# Minibinder substitutions against a Mor transcription activator domain

A phenylalanine on a short strand lies at the middle of this binding site, with helices and loops on either side. It belongs to the target, a Mor transcription activator domain-containing protein from Eubacteriales.

Target sequence: MLITAEKREGLAEIYNQLVDLVGIENTEEIYKNLKGQQITFPMRLYRTDYISKKVNEQYDGKNLKALAREYGYTERHLRNLLNKRQN

Starting minibinder, 84 residues: SPPVTVRVERPSARLLRGLLGALRGEPEGHMTFAHEARRLARAEAGLPEETEEEADSPDAEFTVTASFDDEGTLWLVVIPADAQ

The predicted pose of the binder on its target:
């Protein structure tokens, strides 16, 4: 559903707040996914055993920051995973 | 631990961008969403703010259920894995 200026006048207050915060296109995406339903997110996008394996395979001593960004972990957390799995 | 329900009347841009990233499967957004949801749940339960170390490695894993109610309000239910 495309939100126009005219239709903004009729939106429930929370959706106008969303448009102000993240813009029209992002608000439409959020609304489309959550209207009339519930979505349950796991704490992490990837399983920890998978990340442990991939980070150990891909770590080269210099790329911890890049790996943290790629997998959605902090550098501290990845360093902890590297220490546990290498032992 | 029991699930914690948060009624989010005024979501922050950080929470919403995190939610959007989680919906899109973007790792940084997903992490941000989970961390923000947990922070809000702890505040709702009257618990102190976590240190960065504690937030990185919570004592129990959890899930977050997101929905809008009939009035358009965002609700988050943060469910510890040991509540199952």
């Amino acid at each position: 559903m495309l939100i126009t200026a005219e239709k903004r006048e009729g939106l429930a207050e929370i959706y106008n707040q969303l448009v102000d915060l993240v813009g029209i296109e992002n608000t439409e995406e959020i609304y489309k996914n959550l209207k009339g339903q519930q979505i349950t997110f796991p704490m992490r996008l990837y399983r920890t055993d998978y990340i442990s394996k991939k980070v150990n395979e891909q770590y080269d001593g210099k790329n911890l920051k890049a790996l943290a960004r790629e997998y959605g972990y902090t550098e501290r957390h990845l360093r902890n995973l590297l220490n546990k799995r290498q032992n | 631990s029991p699930p914690v329900t948060v009624r989010v009347e005024r979501p922050s841009a950080r929470l919403l961008r995190g939610l959007l990233g989680a919906l899109r499967g973007e790792p940084e957004g997903h992490m941000t969403f989970a961390h923000e949801a947990r922070r809000l749940a702890r505040a709702e339960a009257g618990l102190p703010e976590e240190t960065e170390e504690e937030a990185d490695s919570p004592d129990a894993e959890f899930t977050v259920t997101a929905s809008f109610d009939d009035e358009g309000t965002l609700w988050l239910v943060v469910i510890p894995a040991d509540a199952q």

The binder's second strand paired with the target's backbone from Ile39 to Met43, while its first two helices gathered around the target's Phe41 and its third reached the target's Thr74. All structures here were computed, and every change in binding is a prediction rather than a measurement.

Each design was compared with the parent sequence, the best one up to that point. Substitutions were carried forward only where a new parent is named.

## M31N + F62R

Binder Met31 lay against target Gly72 and Tyr73, and binder Phe62 packed on target Met43 and shared a backbone hydrogen bond with it. The design came out behind in the prediction, with no reliable pose. Both substitutions put polar groups in place of hydrophobic contacts, and either could have been responsible.

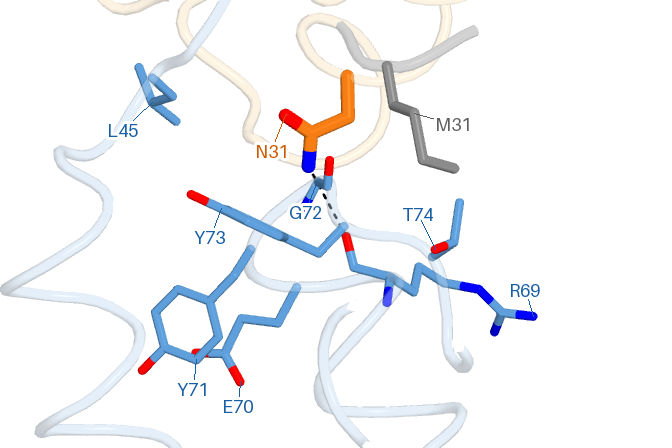
M31N near target Gly72 and Tyr73, with the old side chain gray, the new one orange and target residues blue. Each close-up shows one of several predicted models, with close polar atoms joined by dashes; some don't hold up in repeat predictions, and the text doesn't count them.

## L16D + R24F + F33R

Binder Leu16 touched the target's Leu18, Leu21 and Val22. Binder Arg24 hydrogen-bonded to target Asn26 and formed a salt bridge with Glu29, while binder Phe33 rested on target Phe41. Predicted affinity was far lower, and the complex could not be modelled with confidence. Charges on two hydrophobic patches were probably costly, as was losing the arginine's polar bonds.

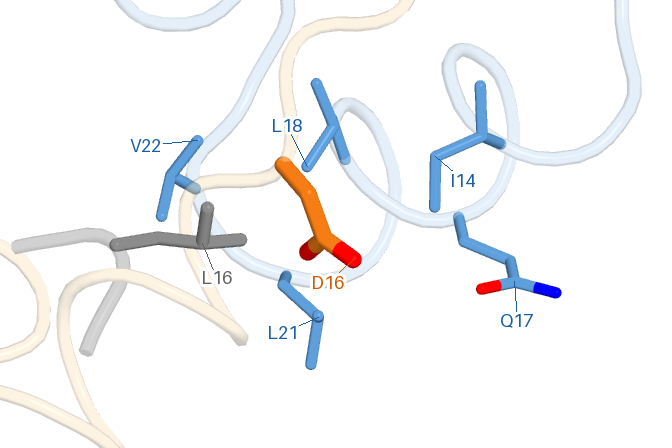
L16D near target Leu18, Leu21 and Val22, with the variant laid onto the earlier pose.

## L16A

In the parent, binder Leu16 sat against target Leu18, Leu21 and Val22. Alanine came out ahead in the prediction, and this became the parent sequence. Ala16 kept only the Leu21 contact, and binder Phe68 left target Leu18, but binder Pro11 now reached target Gln17, Leu18 and Leu21. The smaller side chain may have let the neighboring loop settle onto that helix.

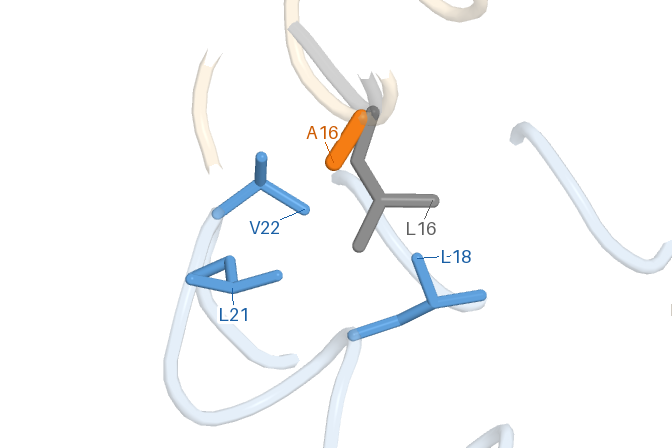
L16A beside target Leu18, Leu21 and Val22.

## R17Q + M31Q + E61T

Binder Arg17 grazed target Leu21 and Val22, binder Met31 covered target Gly72 through Thr74, and binder Glu61 leaned on target Met43. The prediction put this design far behind and gave no dependable pose. Greater polarity at position 31 may have contributed, but the three effects could not be separated.

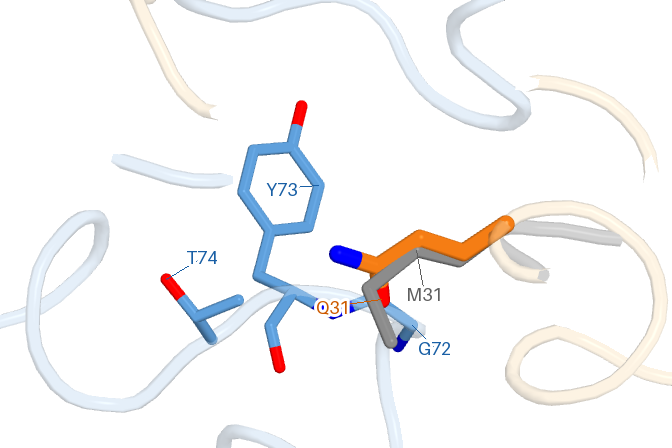
M31Q near target Gly72, Tyr73 and Thr74.

## D56L

Binder Asp56 hydrogen-bonded to target Thr74, formed a salt bridge with Arg76 and made backbone hydrogen bonds with Arg44 and His77. With leucine, predicted affinity dropped sharply. Leu56 merely packed on Thr74, and binder His30 and Ala34 lost packing along target Pro42 to Arg44. This polar, basic patch apparently needed a carboxylate's charge and hydrogen bonds.

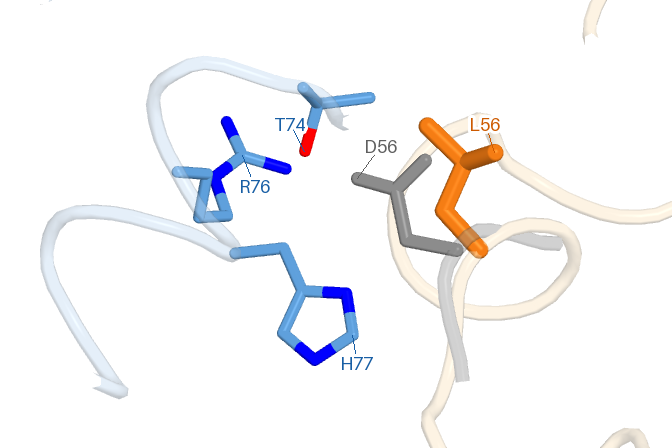
D56L beside target Thr74, Arg76 and His77.

## L20V + F62Y + F68L

Binder Leu20 touched target Asn26, Glu29 and Ile30, and binder Phe62 lay on target Met43. Binder Phe68 sat among target Ile14, Tyr15, Ile30 and Leu34. Predicted affinity was higher, making this the new parent.

Val20 traded target Glu29 for Val22, Tyr62 kept the Met43 contacts, and Leu68 retained Tyr15 and Leu34. Binder Leu19 gained target Ile30, although binder Pro11 lost target Gln17 and Leu18. Smaller hydrophobic residues may have fitted the target's helices better, but no substitution could be credited individually.

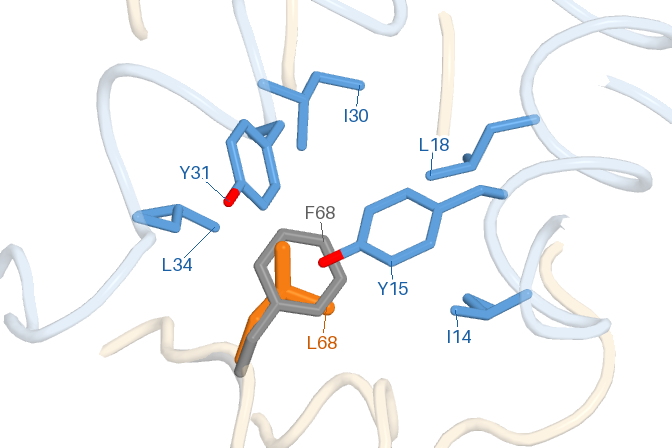
F68L among target Ile14, Tyr15, Ile30 and Leu34.

## A60N

Ala60, in a binder loop, had no lasting contact with the target. Asparagine there lowered the predicted affinity. It only brushed target Met43, from which binder Pro58 and Glu61 withdrew, and binder Glu52 lost a salt bridge to target Arg76. A shifted loop may have cost more than binder Asp56 gained in new polar bonds.

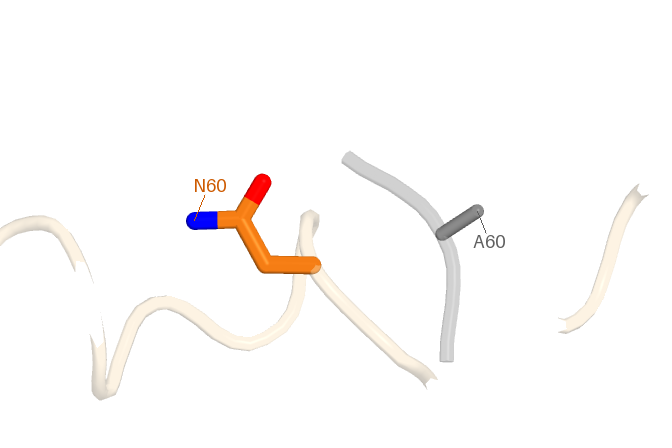
A60N, with no target residue close enough to be drawn.

## H35L + T51S + A60N

None of binder His35, Thr51 and Ala60 touched the target consistently. The combination came out far behind in the prediction. Asn60 again grazed target Met43 while binder Pro58 lost it, and binder His30 left target Leu45. Leu35 and Ser51 still made no steady contact, so any added harm was probably indirect.

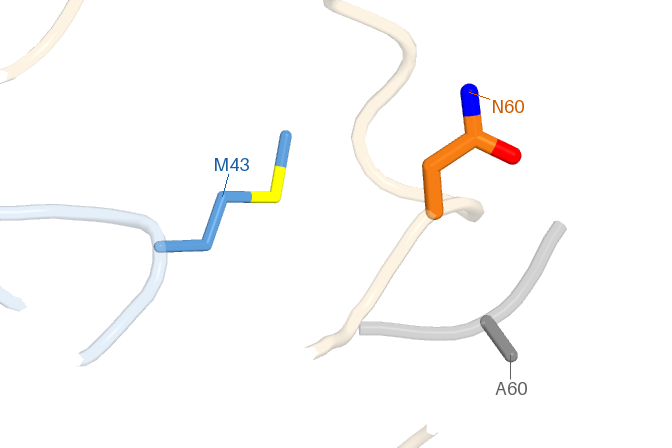
A60N near target Met43, with the old binder laid onto the new pose.

## A16M + P27L + D56W

Binder Ala16 touched target Leu21, and binder Pro27 nestled against target Leu45, Glu70 and Tyr71. Binder Asp56 hydrogen-bonded with target Arg44, Thr74 and His77. Much lower affinity was predicted, without a trustworthy pose. All three replacements added bulk, and removing the aspartate was a likely contributor, given D56L.

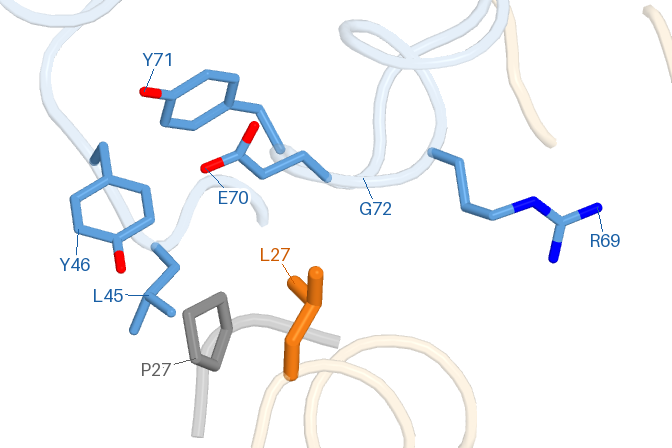
P27L near target Leu45, Glu70 and Tyr71.

## A16L + L68K

Binder Ala16 rested on target Leu21, and binder Leu68 on target Tyr15 and Leu34. This pair fell far behind in the prediction and had no convincing pose. It reversed an earlier gain, but the starting binder had docked with Leu16, so a lysine charge among hydrophobic residues was the likelier cause.

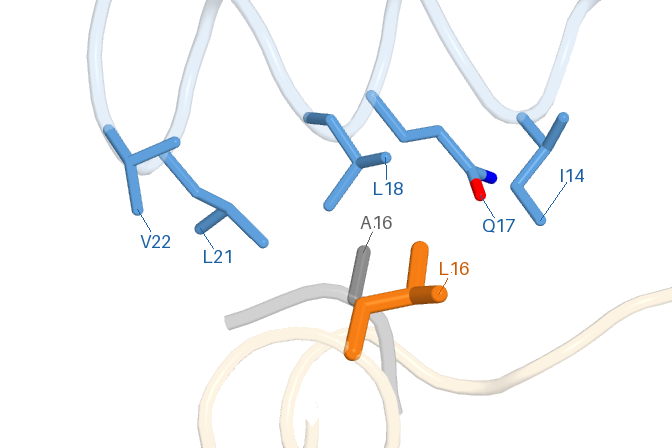
A16L near target Leu18, Leu21 and Val22.

## R24N + M31L + L68R

Binder Arg24 bonded to target Asn26 and Glu29, binder Met31 met target Gly72 and Tyr73, and binder Leu68 met target Tyr15 and Leu34. Predicted affinity was much lower, and the placement was uncertain. Arg68 plausibly suffered the same mismatch as lysine, though neither was tested alone.

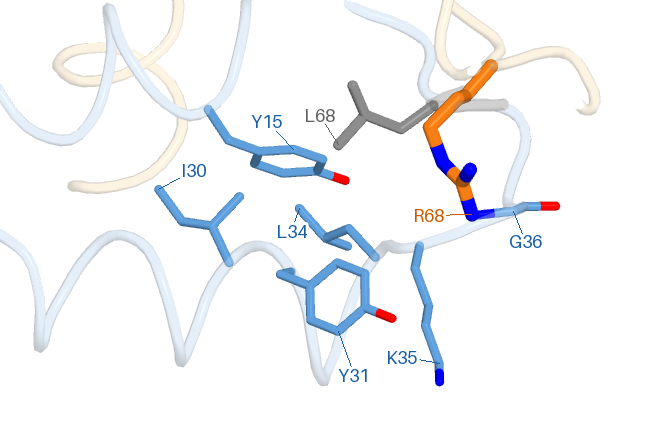
L68R near target Tyr15, Ile30 and Leu34.

## G25L + A34M

Binder Gly25 hardly reached target Leu45, while binder Ala34 touched target Met43. The design came out ahead in the prediction and became the parent sequence.

Leu25 packed against Leu45, and Met34 spanned target Phe41 and Met43. Binder Asp56 gained a salt bridge to target Arg44, while binder Glu9 and Glu52 lost bonds to target Gln17 and Arg76, respectively. The larger side chains probably covered hydrophobic surface left open before, although their separate shares were unknown.

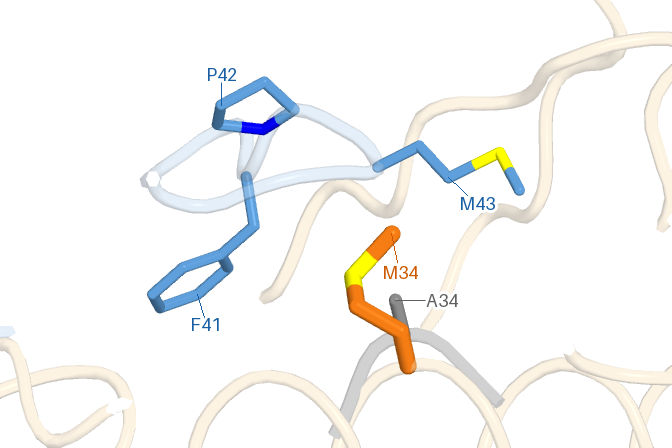
A34M beside target Phe41, Pro42 and Met43.

## V20A + M31F + D56I

Binder Val20 touched target Val22, Asn26 and Ile30, and binder Met31 touched target Gly72 and Tyr73. Binder Asp56 linked target Arg44, Thr74 and His77. A large loss of affinity was predicted. Phe31 preserved its contacts, but Ala20 kept only Asn26 and Ile56 only packing on Thr74. Thinner packing and the lost polar network probably both counted.

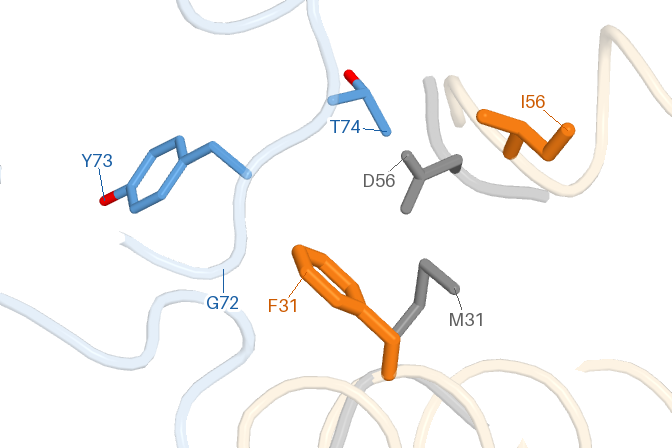
D56I + M31F near target Gly72, Tyr73 and Thr74, with the old binder laid onto the new pose.

## F33Q

Binder Phe33 packed against target Phe41. Glutamine alone sent the design far behind in the prediction and left no credible pose. As with the earlier arginine, a polar side chain was probably a poor partner for the target's ring, and it may also have weakened the binder's own core.

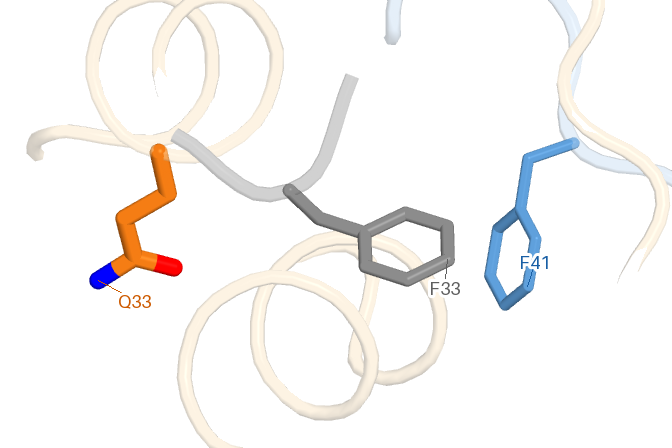
F33Q near target Phe41, with the variant laid onto the earlier pose.

## R17K + E52A

Binder Arg17 skimmed target Val22, and binder Glu52 skimmed target Thr74. Predicted affinity was lower. Lys17 remained peripheral and Ala52 made no steady contact. Binder Met31 lost target Gly72 and Tyr73, and binder Asp56 lost its backbone bond to target Arg44. The substituted residues' own faint contacts did not explain these shifts.

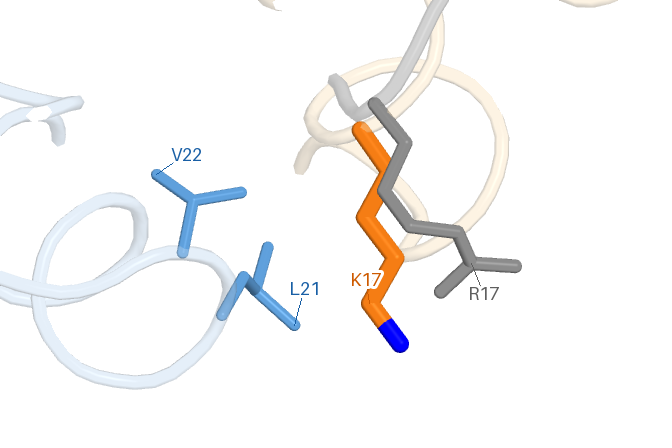
R17K beside target Leu21 and Val22.

## R24K + M31Q + E61D

Binder Arg24 hydrogen-bonded to target Asn26, binder Met31 lay on target Gly72 and Tyr73, and binder Glu61 touched target Met43. The prediction placed this design behind its parent. Lys24 and Asp61 kept those contacts, but Gln31 only brushed target Gly72 and Thr74. Asp61 gained a salt bridge to target Arg44 as binder Asp56 lost its own. That exchange, or looser packing at position 31, may have been the cost.

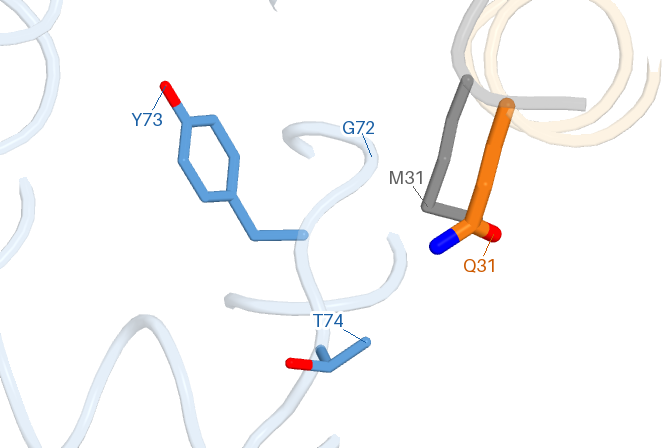
M31Q beside target Gly72, Tyr73 and Thr74.

## D56S + Y62M

Binder Asp56 held its network with target Arg44, Thr74 and His77, and binder Tyr62 paired with target Met43. The design came out behind in the prediction. Met62 kept the backbone bond and packing, whereas Ser56 only packed on Thr74. Serine, though polar, was probably too short and lacked the charge to replace aspartate.

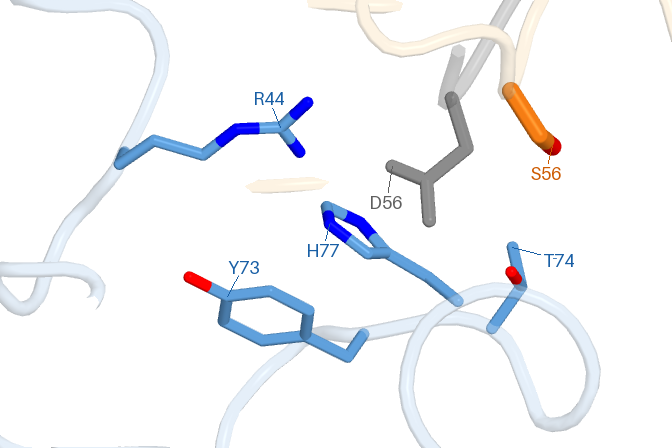
D56S near target Arg44, Tyr73, Thr74 and His77.

## M31K + L68V

Binder Met31 contacted target Gly72 and Tyr73, and binder Leu68 contacted target Tyr15 and Leu34. Affinity was predicted to be lower. Val68 kept both partners, but Lys31 lost Tyr73, and binder Glu28 lost its salt bridge to target Arg69. The lysine's charge may have disturbed this basic region, though the shorter valine could also have contributed.

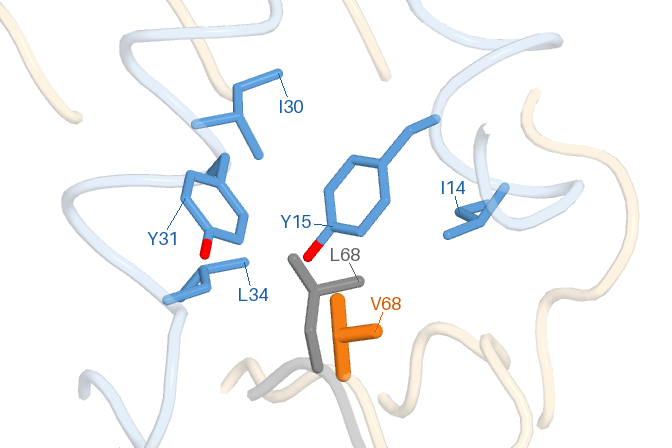
L68V among target Tyr15, Ile30 and Leu34.

## Overall result

The best design carried L16A + L20V + G25L + A34M + F62Y + F68L. It came out far ahead of the start in the prediction, with a confidently modelled interface.

Final sequence: SPPVTVRVERPSARLARGLVGALRLEPEGHMTFMHEARRLARAEAGLPEETEEEADSPDAEYTVTASLDDEGTLWLVVIPADAQ

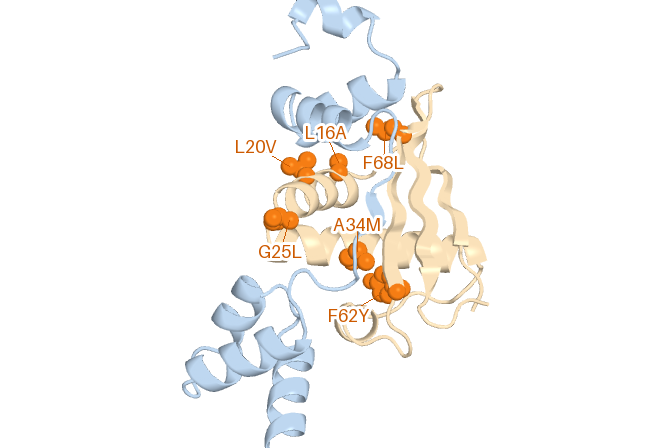
The final complex, with the target pale blue, the binder pale orange and side chains that differ from the start as orange spheres.

## What the predictions favor

The predictions favor hydrophobic cover for the target's Phe41, Met43 and Leu45. Binder Phe33 had the clearest support there, while Leu25 and Met34 helped as a pair. Binder Leu19, Leu23 and His30 also surrounded Phe41, and binder Tyr62, Val64 and Ala66 supplied the backbone pairing.

Against the target's first helices, modest nonpolar side chains fared best: alanine at binder position 16, valine at 20 and leucine at 68. The target's Arg44, Thr74 and His77 called for aspartate at 56. Every design replacing binder Met31 fell behind, though always with other substitutions present.

The predictions argue against polar residues at binder position 33, positive charges at 68, loss of the carboxylate at 56 and asparagine at 60, a position that mattered despite making almost no contact.